Sequence changes in a minibinder against a dynein light chain

The target was a dynein light chain from Alveolata, possibly one domain of a longer sequence. Dynein light chains are small subunits of the dynein motor complex.

Target sequence: MFAKRGRFECQGVISLFKNERRSFCEVAQFIKKEFDKAFQGAWHVFVGKHFGAWVTYEAHKLVYFHIGQAGFLIYKHG

The binder was a minibinder of 76 residues.

Starting binder sequence: QLIEAISPDGFLRTYFDENGNEVVYIDAADLSEEQKRVLARVFRELILRLFWDRVRVKVTEDKNGIRIIIEKIKPQ

Predicted complex (target, then binder):
Amino acid sequence: MFAKRGRFECQGVISLFKNERRSFCEVAQFIKKEFDKAFQGAWHVFVGKHFGAWVTYEAHKLVYFHIGQAGFLIYKHG
Amino acid sequence: QLIEAISPDGFLRTYFDENGNEVVYIDAADLSEEQKRVLARVFRELILRLFWDRVRVKVTEDKNGIRIIIEKIKPQ
Repeated sequence: MFAKRGRFECQGVISLFKNERRSFCEVAQFIKKEFDKAFQGAWHVFVGKHFGAWVTYEAHKLVYFHIGQAGFLIYKHG
Repeated sequence: QLIEAISPDGFLRTYFDENGNEVVYIDAADLSEEQKRVLARVFRELILRLFWDRVRVKVTEDKNGIRIIIEKIKPQ
């Protein structure tokens, strides 16, 4: 059974990247679009300075990393 | 250290090479060439967007993965 979900709206956050005014949501969307194109399945992306997450993911299809102060959670589910 | 990674299965690792450059290694043995290019492009883009003119980014591949080398550009 598949449930359709409403689309999350991008939340505006002051610039994440030095010398650029991109929201966390815009960066997450970039990553998701690239991953959805190159890898099968549905990918989910969180970008932010501080967040907690509790997710179900496919084995071996999750990575979390920081670049500078920005944290990135990328995983496949669905 | 510019990048910290937590990967439950060791997919993404970081270390410093002999010259002190930070290296991000991505295990990609089972990925196609196109998939490897996407990973390299995404990480390169993120790193350059955060550090702009303070780093130089080199990407190399071996048979098992992708190596992203981050060299700090020393100020004058």

Every structure and every outcome described here was computed by a prediction model; none has been tested at the bench.

In the starting design, the first residues of the binder ran beside a target strand, with backbone hydrogen bonds from binder Leu2, Glu4 and Ile6 to target Gly68, His66 and Tyr64. Binder Asp9 hydrogen-bonded to target His60. The long binder helix lay against the target with a greasy face: Leu39, Val42, Phe43, Leu46 and Leu50 met target residues that included Phe30, Phe35, Phe65 and Ile67. Polar contacts lay around this face, where binder Arg41 formed a salt bridge with target Glu34 and the side chain of binder Gln35 hydrogen-bonded to the backbone of target Ala38. Binder Arg49 sat near target Arg22, which has the same charge. Each design below was compared with the current lead, and replaced it only if predicted to bind better.

1. Binding of the target by this binder after Glu4→Arg and Ile6→Glu improved in the predictions, and the design became the current lead. Both residues lie in the binder's first segment, beside the target strand. Each kept its backbone hydrogen bond, residue 4 to target His66 and residue 6 to target Tyr64. Arg4 now also lay against the His66 side chain, while Glu6 still touched Tyr64. Nearby, binder Ser7 gained contact with target Val63 and a hydrogen bond to the Tyr64 backbone. The long Arg side chain may simply have covered His66 better than Glu did, though the two swaps were not separated.

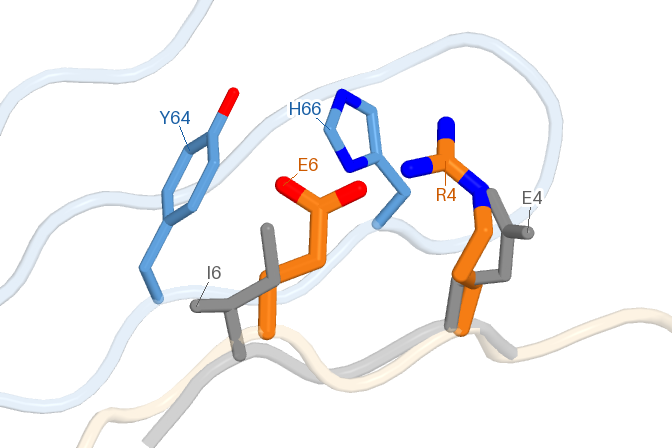
Close-up of Glu4→Arg and Ile6→Glu, with the old side chains in gray, the new ones in orange, and target residues Tyr64 and His66 in blue. Each close-up shows one of several predicted models, with close polar atoms joined by dashes; the text counts only contacts that most of the models share.

2. Leu31→Lys, Glu45→Thr, Leu46→Ile and Phe51→Leu were together predicted to be favorable for binding, and this design became the current lead. Lys31, in the loop before the helix, stayed against target Phe39, and Thr45 stayed against target Phe30. In mid-helix, Ile46 kept the contacts of Leu46 with target Ile31, Phe65, Ile67 and Phe72 and added Phe30. Leu51 still met target Ile67, although binder Ile47 lost its contact there. Removing a charge beside greasy Phe30 may have helped at position 45, but no single swap can be credited.

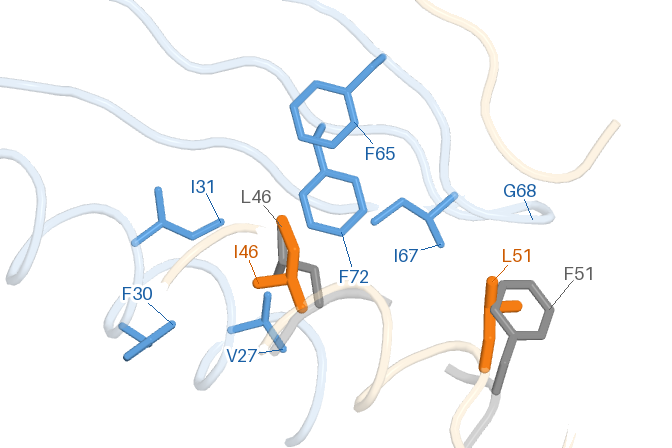
Close-up of Leu46→Ile and Phe51→Leu, with target residues Val27, Phe30, Ile31, Phe65, Ile67, Gly68 and Phe72.

3. Within the binder, the Val42→Asn and Leu51→Ile changes were predicted to decrease its affinity for the target by a large margin, so the current lead stayed. Val42, on the helix, had touched target Phe30, Glu34 and Phe35. Asn42 gained a hydrogen bond to Glu34 but lost Phe35, and Ile51 gave up target Ile67 for a faint contact with Asn19. The binder also settled in a different pose. A polar side chain probably suited this greasy patch poorly, even with a new hydrogen bond.

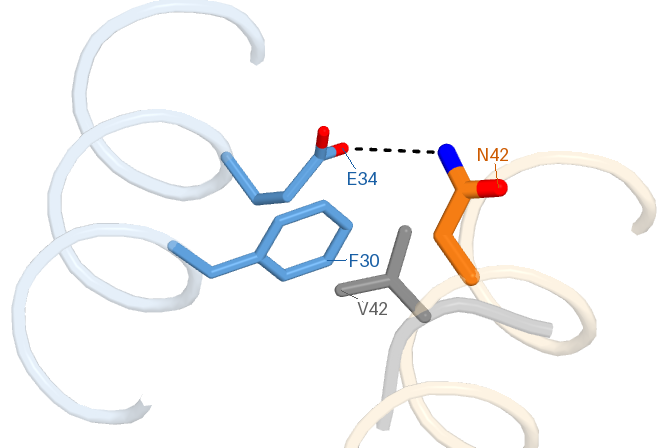
Close-up of Val42→Asn, the old binder laid onto the new pose, with target residues Phe30 and Glu34.

4. Binding of the target by this binder after Leu2→Tyr, Pro8→Phe, Lys31→Trp and Gln35→Leu deteriorated greatly in the predictions, leaving the current lead in place. The model could not place this binder reliably, so there are no new contacts to read. In the current lead, Leu2 paired with the target Gly68 backbone, Pro8 touched target Leu62, and Lys31 and Gln35 both lay on target Phe39. Leu35 cannot make the side-chain hydrogen bond that Gln35 made to the Ala38 backbone, which may have contributed.

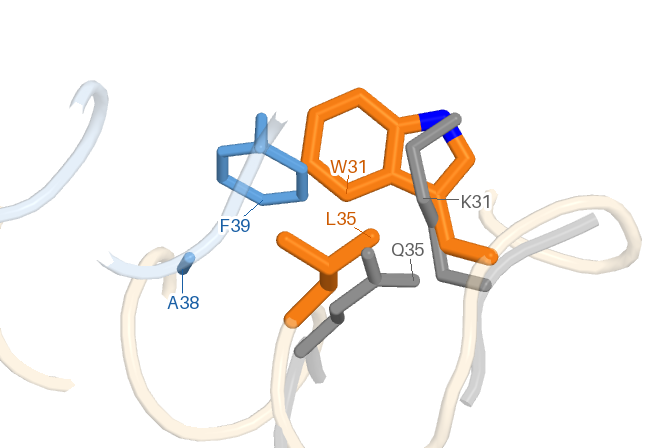
Close-up of Gln35→Leu and Lys31→Trp, the variant laid onto the earlier design's pose, with target residues Ala38 and Phe39.

5. Ser7→Thr and Leu50→Met were predicted to be neutral for binding, and the current lead was retained. Thr7, in the loop after the first strand, kept the contact with target Val63. On the helix, Leu50 had touched target Ile67 and Phe72; Met50 kept both and also reached Phe24, Val27 and Ala70. Both side chains at position 50 are greasy, which may be why the exchange was tolerated. The extra contacts brought no predicted gain.

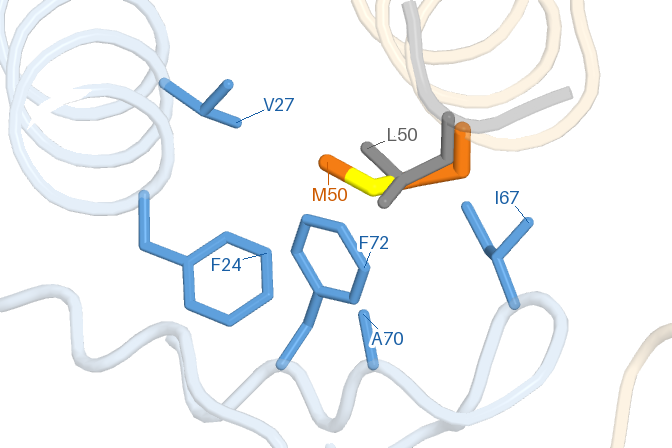
Close-up of Leu50→Met, with target residues Phe24, Val27, Ile67, Ala70 and Phe72.

6. Within the binder, the Pro8→Phe and Thr45→Met changes were predicted to decrease its affinity for the target, so the current lead stood. Phe8, in the loop, remained against target Leu62, and Met45, on the helix, remained against target Phe30. The one recorded loss was next door, where binder Ser7 no longer touched target Val63. The larger Phe8 may have disturbed that neighbor, but the contacts explain the result only in part.

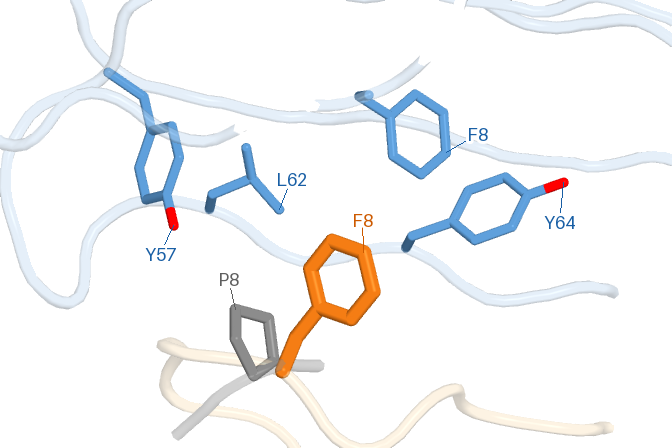
Close-up of Pro8→Phe, with target residues Phe8, Tyr57, Leu62 and Tyr64.

7. Binding of the target by this binder after Ile3→Val and Ser32→Thr remained comparable in the predictions, and the current lead did not change. Ile3, in the first strand, had rested on target Ile67; the smaller Val3 made only slight contact with Ile67 and His66. Position 32 had no steady contact with the target before or after. Binder Arg4 gained a hydrogen bond to target His66, which may have offset the weaker contact at position 3.

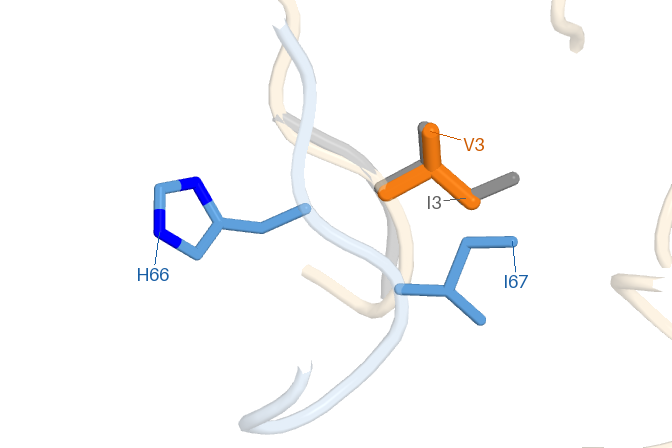
Close-up of Ile3→Val, with target residues His66 and Ile67.

8. Ser7→Ala, Leu12→Ile, Lys31→Leu and Arg41→Trp were together predicted to be strongly unfavorable for binding, and the current lead was kept. Ile12 still met target Val63 and Phe65, and Leu31 still met Phe39. Ala7 lost Val63 and only grazed Leu62. On the helix, Trp41 touched target Phe30 and Glu34, but being uncharged it could not keep Arg41's salt bridge with Glu34, a likely cost. The pose shifted, and the backbone hydrogen bonds of binder Leu2 and Arg4 were lost. New contacts from binder Glu22 and Ile47 did not make up for this.

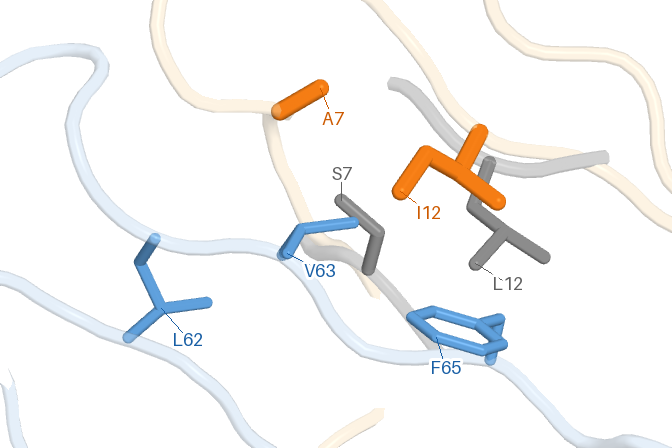
Close-up of Leu12→Ile and Ser7→Ala, the old binder laid onto the new pose, with target residues Leu62, Val63 and Phe65.

9. Within the binder, the Glu6→Asp, Arg41→Glu, Ile46→Pro and Leu50→Lys changes were predicted to decrease its affinity for the target severely, and the current lead remained. No trustworthy placement was obtained. Before the swaps, Glu6 paired with the target Tyr64 backbone, Arg41 bridged to target Glu34, and Ile46 and Leu50 filled the greasy center around target Ile67 and Phe72. Proline tends to break helices, so Pro46 may have disturbed the helix itself, though the other three swaps could also have done harm.

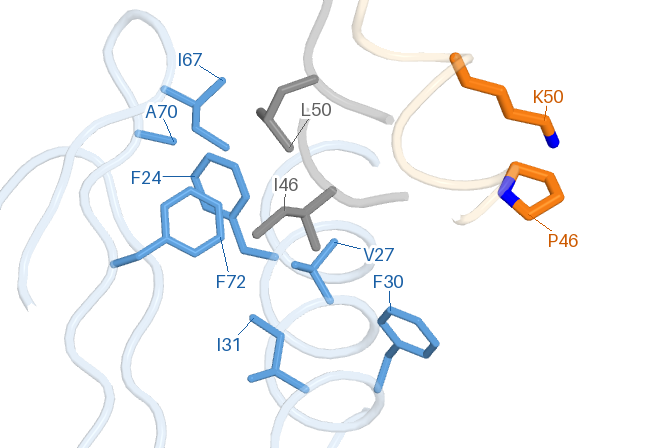
Close-up of Ile46→Pro and Leu50→Lys, the variant laid onto the earlier design's pose, with target residues Phe24, Val27, Phe30, Ile31, Ile67, Ala70 and Phe72.

10. Binding of the target by this binder after Ile3→Leu, Arg4→Lys, Gln35→Ser and Phe43→Ile deteriorated greatly in the predictions, and the current lead was unchanged. Again the model gave no dependable pose. The residues replaced had touched target Ile67 (Ile3), His66 (Arg4), Phe39 and the Ala38 backbone (Gln35), and Phe65 (Phe43). Ser35 is much shorter than Gln35 and may not have reached the Ala38 backbone. Which swap mattered most cannot be told.

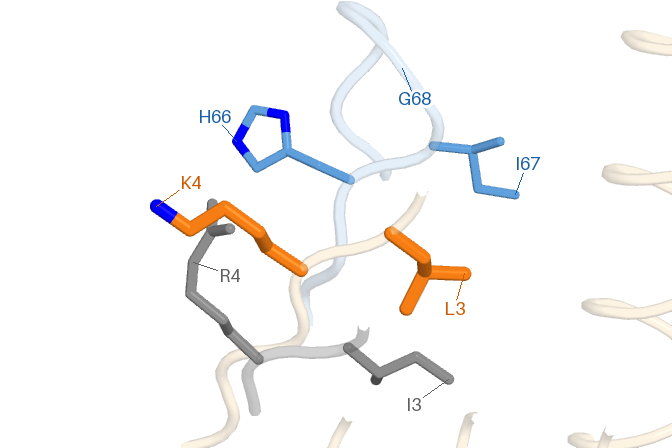
Close-up of Arg4→Lys and Ile3→Leu, with target residues His66, Ile67 and Gly68.

11. Leu2→Phe, Ala5→Val, Leu39→Trp and Thr45→Val were together predicted to be unfavorable for binding, so the current lead held. Phe2 kept the backbone hydrogen bond to target Gly68, Val5 touched the target as lightly as Ala5 had, and Val45 stayed on target Phe30. On the helix, Trp39 kept target Phe35 and Phe39 and added Val63. Binder Glu6, Ser7 and Arg41 also gained contacts, while binder Asp9 no longer lay against target His60. With more gained than lost, the contacts do not account for the decline.

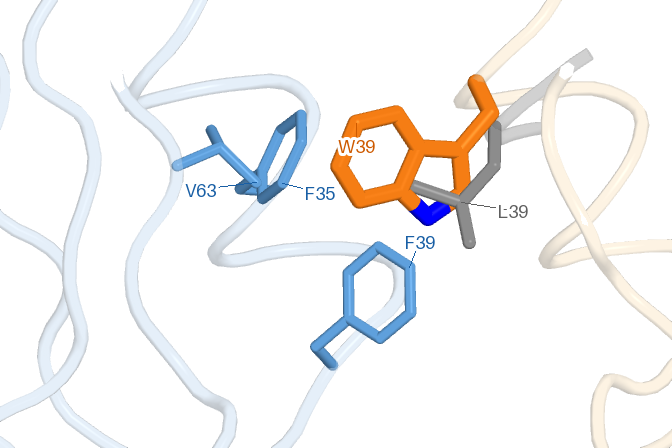
Close-up of Leu39→Trp, with target residues Phe35, Phe39 and Val63.

12. Within the binder, the Arg49→Leu and Leu50→Met changes were predicted not to alter its affinity for the target, and the current lead stayed in place. Near the end of the helix, Arg49 had touched target Val27. Leu49 moved to target Phe17, and its backbone hydrogen-bonded to target Ser15. Met50 kept target Ile67 and Phe72 and added Ile14, Val27 and Ala70. Binder Arg4 gained a hydrogen bond to target His66. Arg49 made no salt bridge in the current lead, which may be why its charge could be spared.

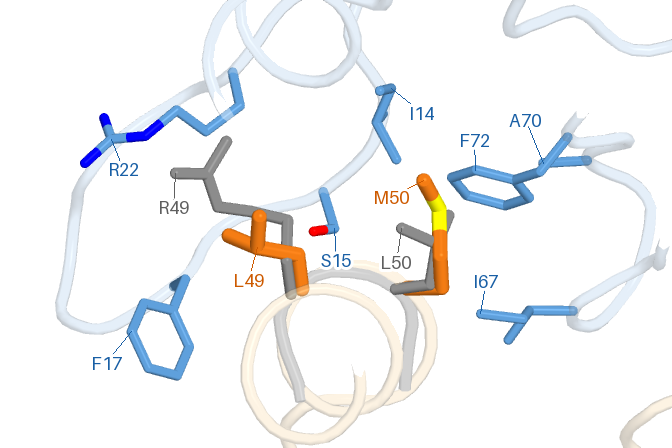
Close-up of Leu50→Met and Arg49→Leu, with target residues Ile14, Ser15, Phe17, Arg22, Ile67, Ala70 and Phe72.

13. Binding of the target by this binder after Val38→Ser and Arg49→Ser deteriorated in the predictions, and the current lead was kept. Val38, early in the helix, had touched target Glu34 and Ala38; Ser38 kept only a weak contact with Ala38. Ser49 left target Val27 for Leu16. Binder Leu50 gained target Ile14, but binder Val42 lost Phe30. Serine is small and polar, so it probably covered the surface less well at position 38, though the two swaps were not tested apart.

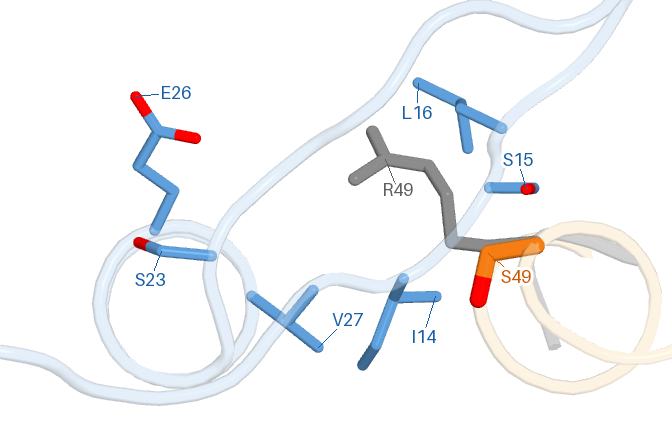
Close-up of Arg49→Ser, with target residues Ile14, Ser15, Leu16, Ser23, Glu26 and Val27.

14. Glu6→Lys, Ser7→Pro, Arg41→Glu and Ile46→Pro were together predicted to be strongly unfavorable for binding, and the current lead did not move. The binder could not be placed with confidence. In the current lead, Glu6 and Ser7 lay along target Tyr64 and Val63, Arg41 bridged to target Glu34, and Ile46 touched five greasy target residues. Glu41 would set a negative charge facing that of Glu34, a plausible source of repulsion, but its share cannot be separated from that of the two prolines.

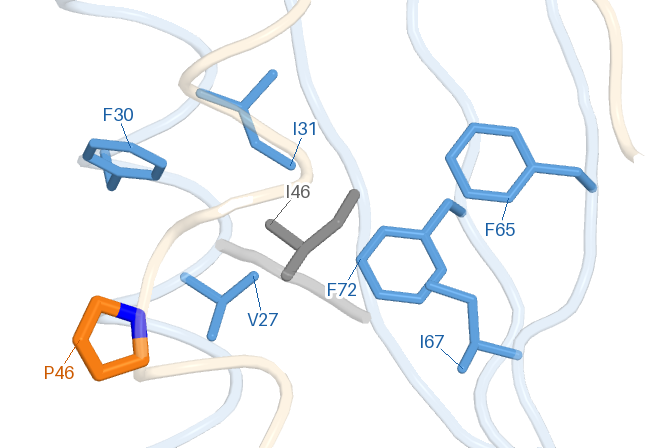
Close-up of Ile46→Pro, the variant laid onto the earlier design's pose, with target residues Val27, Phe30, Ile31, Phe65, Ile67 and Phe72.

15. Within the binder, the Lys31→Phe, Val42→Ile, Phe43→Ile and Arg49→Trp changes were predicted to decrease its affinity for the target by a wide margin, so the current lead stayed. Phe31 left target Phe39 for Lys61. Ile42 kept Val42's contacts and added target Ile31, Ile43 stayed on Phe65, and Trp49 touched Phe17, Val27 and Phe30. Elsewhere, binder Leu12 lost Phe65, Ile46 lost Phe30, and Gln35 lost its hydrogen bond to the Ala38 backbone. The added bulk may have pushed these neighbors out of place.

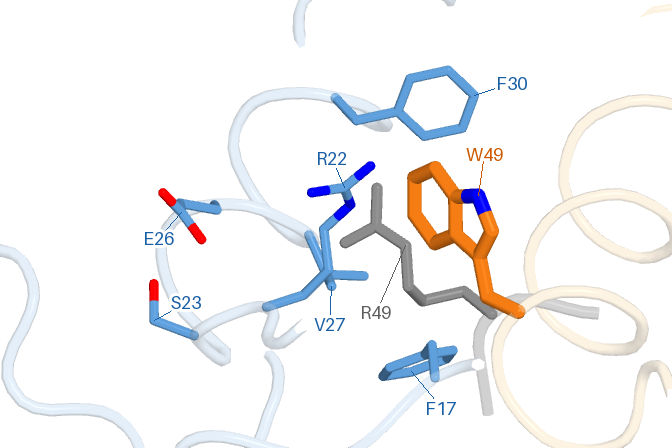
Close-up of Arg49→Trp, with target residues Phe17, Arg22, Ser23, Glu26, Val27 and Phe30.

16. Binding of the target by this binder after Arg4→Leu, Leu12→Met, Gln35→Arg and Val38→Tyr deteriorated greatly in the predictions, and the current lead was retained. No reliable pose emerged. The old residues had touched target His66 (Arg4), Val63 and Phe65 (Leu12), Phe39 and the Ala38 backbone (Gln35), and Glu34 and Ala38 (Val38). Tyr38 is much larger than Val38 and may not have fitted, but the result cannot be pinned on any one swap.

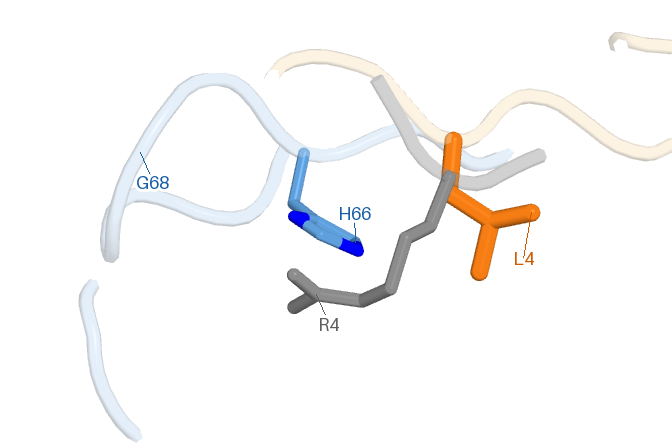
Close-up of Arg4→Leu, with target residues His66 and Gly68.

17. Thr45→Met and Leu50→His were together predicted to be unfavorable for binding, and the current lead stood. Met45 remained on target Phe30. His50 kept target Ile67 and Phe72 and added Val27, so no contact was lost at either position. Histidine is more polar than leucine and may sit less comfortably among these greasy residues, but Met45 could equally have contributed.

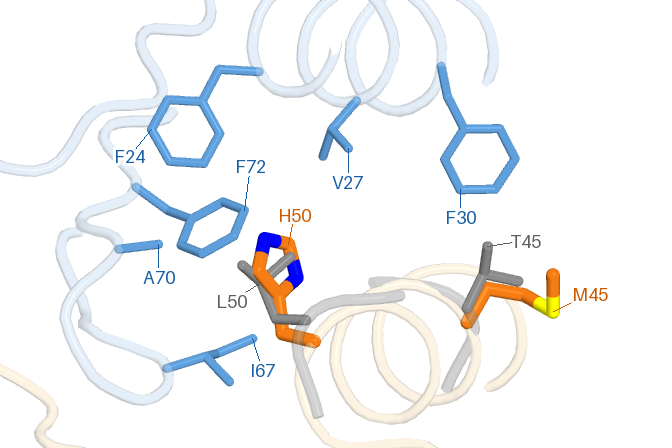
Close-up of Leu50→His and Thr45→Met, with target residues Phe24, Val27, Phe30, Ile67, Ala70 and Phe72.

The best design overall was therefore the second, which carried Glu4→Arg, Ile6→Glu, Leu31→Lys, Glu45→Thr, Leu46→Ile and Phe51→Leu. It was predicted to bind far better than the starting design, with an interface modelled confidently.

Final binder sequence: QLIRAESPDGFLRTYFDENGNEVVYIDAADKSEEQKRVLARVFRTIILRLLWDRVRVKVTEDKNGIRIIIEKIKPQ

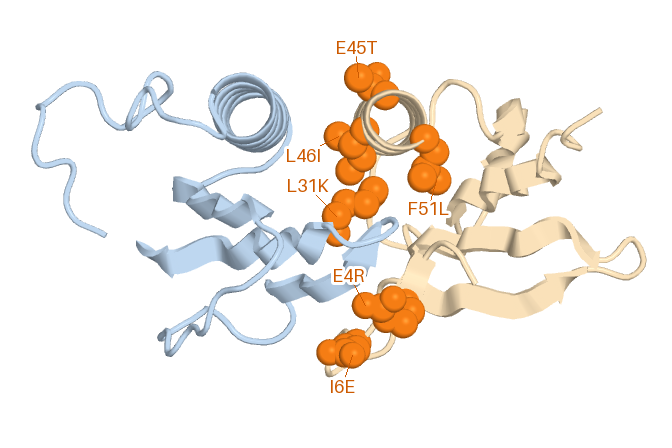
The whole final complex, with the target in pale blue, the binder in pale orange, and the side chains that differ from the start as orange spheres.

What the predictions favor for this target is a binder that does two things at once. Its first segment should pair with the target strand through the backbones of residues 2, 4 and 6, opposite Gly68, His66 and Tyr64. Arg4 and Glu6 served well there as a pair, and position 3 needs a greasy side chain, with Val about as good as Ile. Its helix should present greasy side chains at 39, 42, 43, 46 and 50 to the target's Phe30, Phe35, Phe65, Ile67 and Phe72. Position 50 accepted Met as readily as Leu, whereas His and Lys there appeared only in designs that fell behind.

Around that face, the predictions favor keeping Arg41 opposite target Glu34 and Gln35 beside the Ala38 backbone, since every design that replaced either one fell far behind, always with other swaps present. Thr45 is the safer choice over Met or Val, and a modest greasy residue such as Val suits position 38. Position 49 is more forgiving, as Leu was tolerated there. Best avoided are proline within the helix, polar residues in its greasy face, and a negative charge facing Glu34. Most swaps were tested in groups, so these remain leanings, and added contacts alone did not promise a better prediction.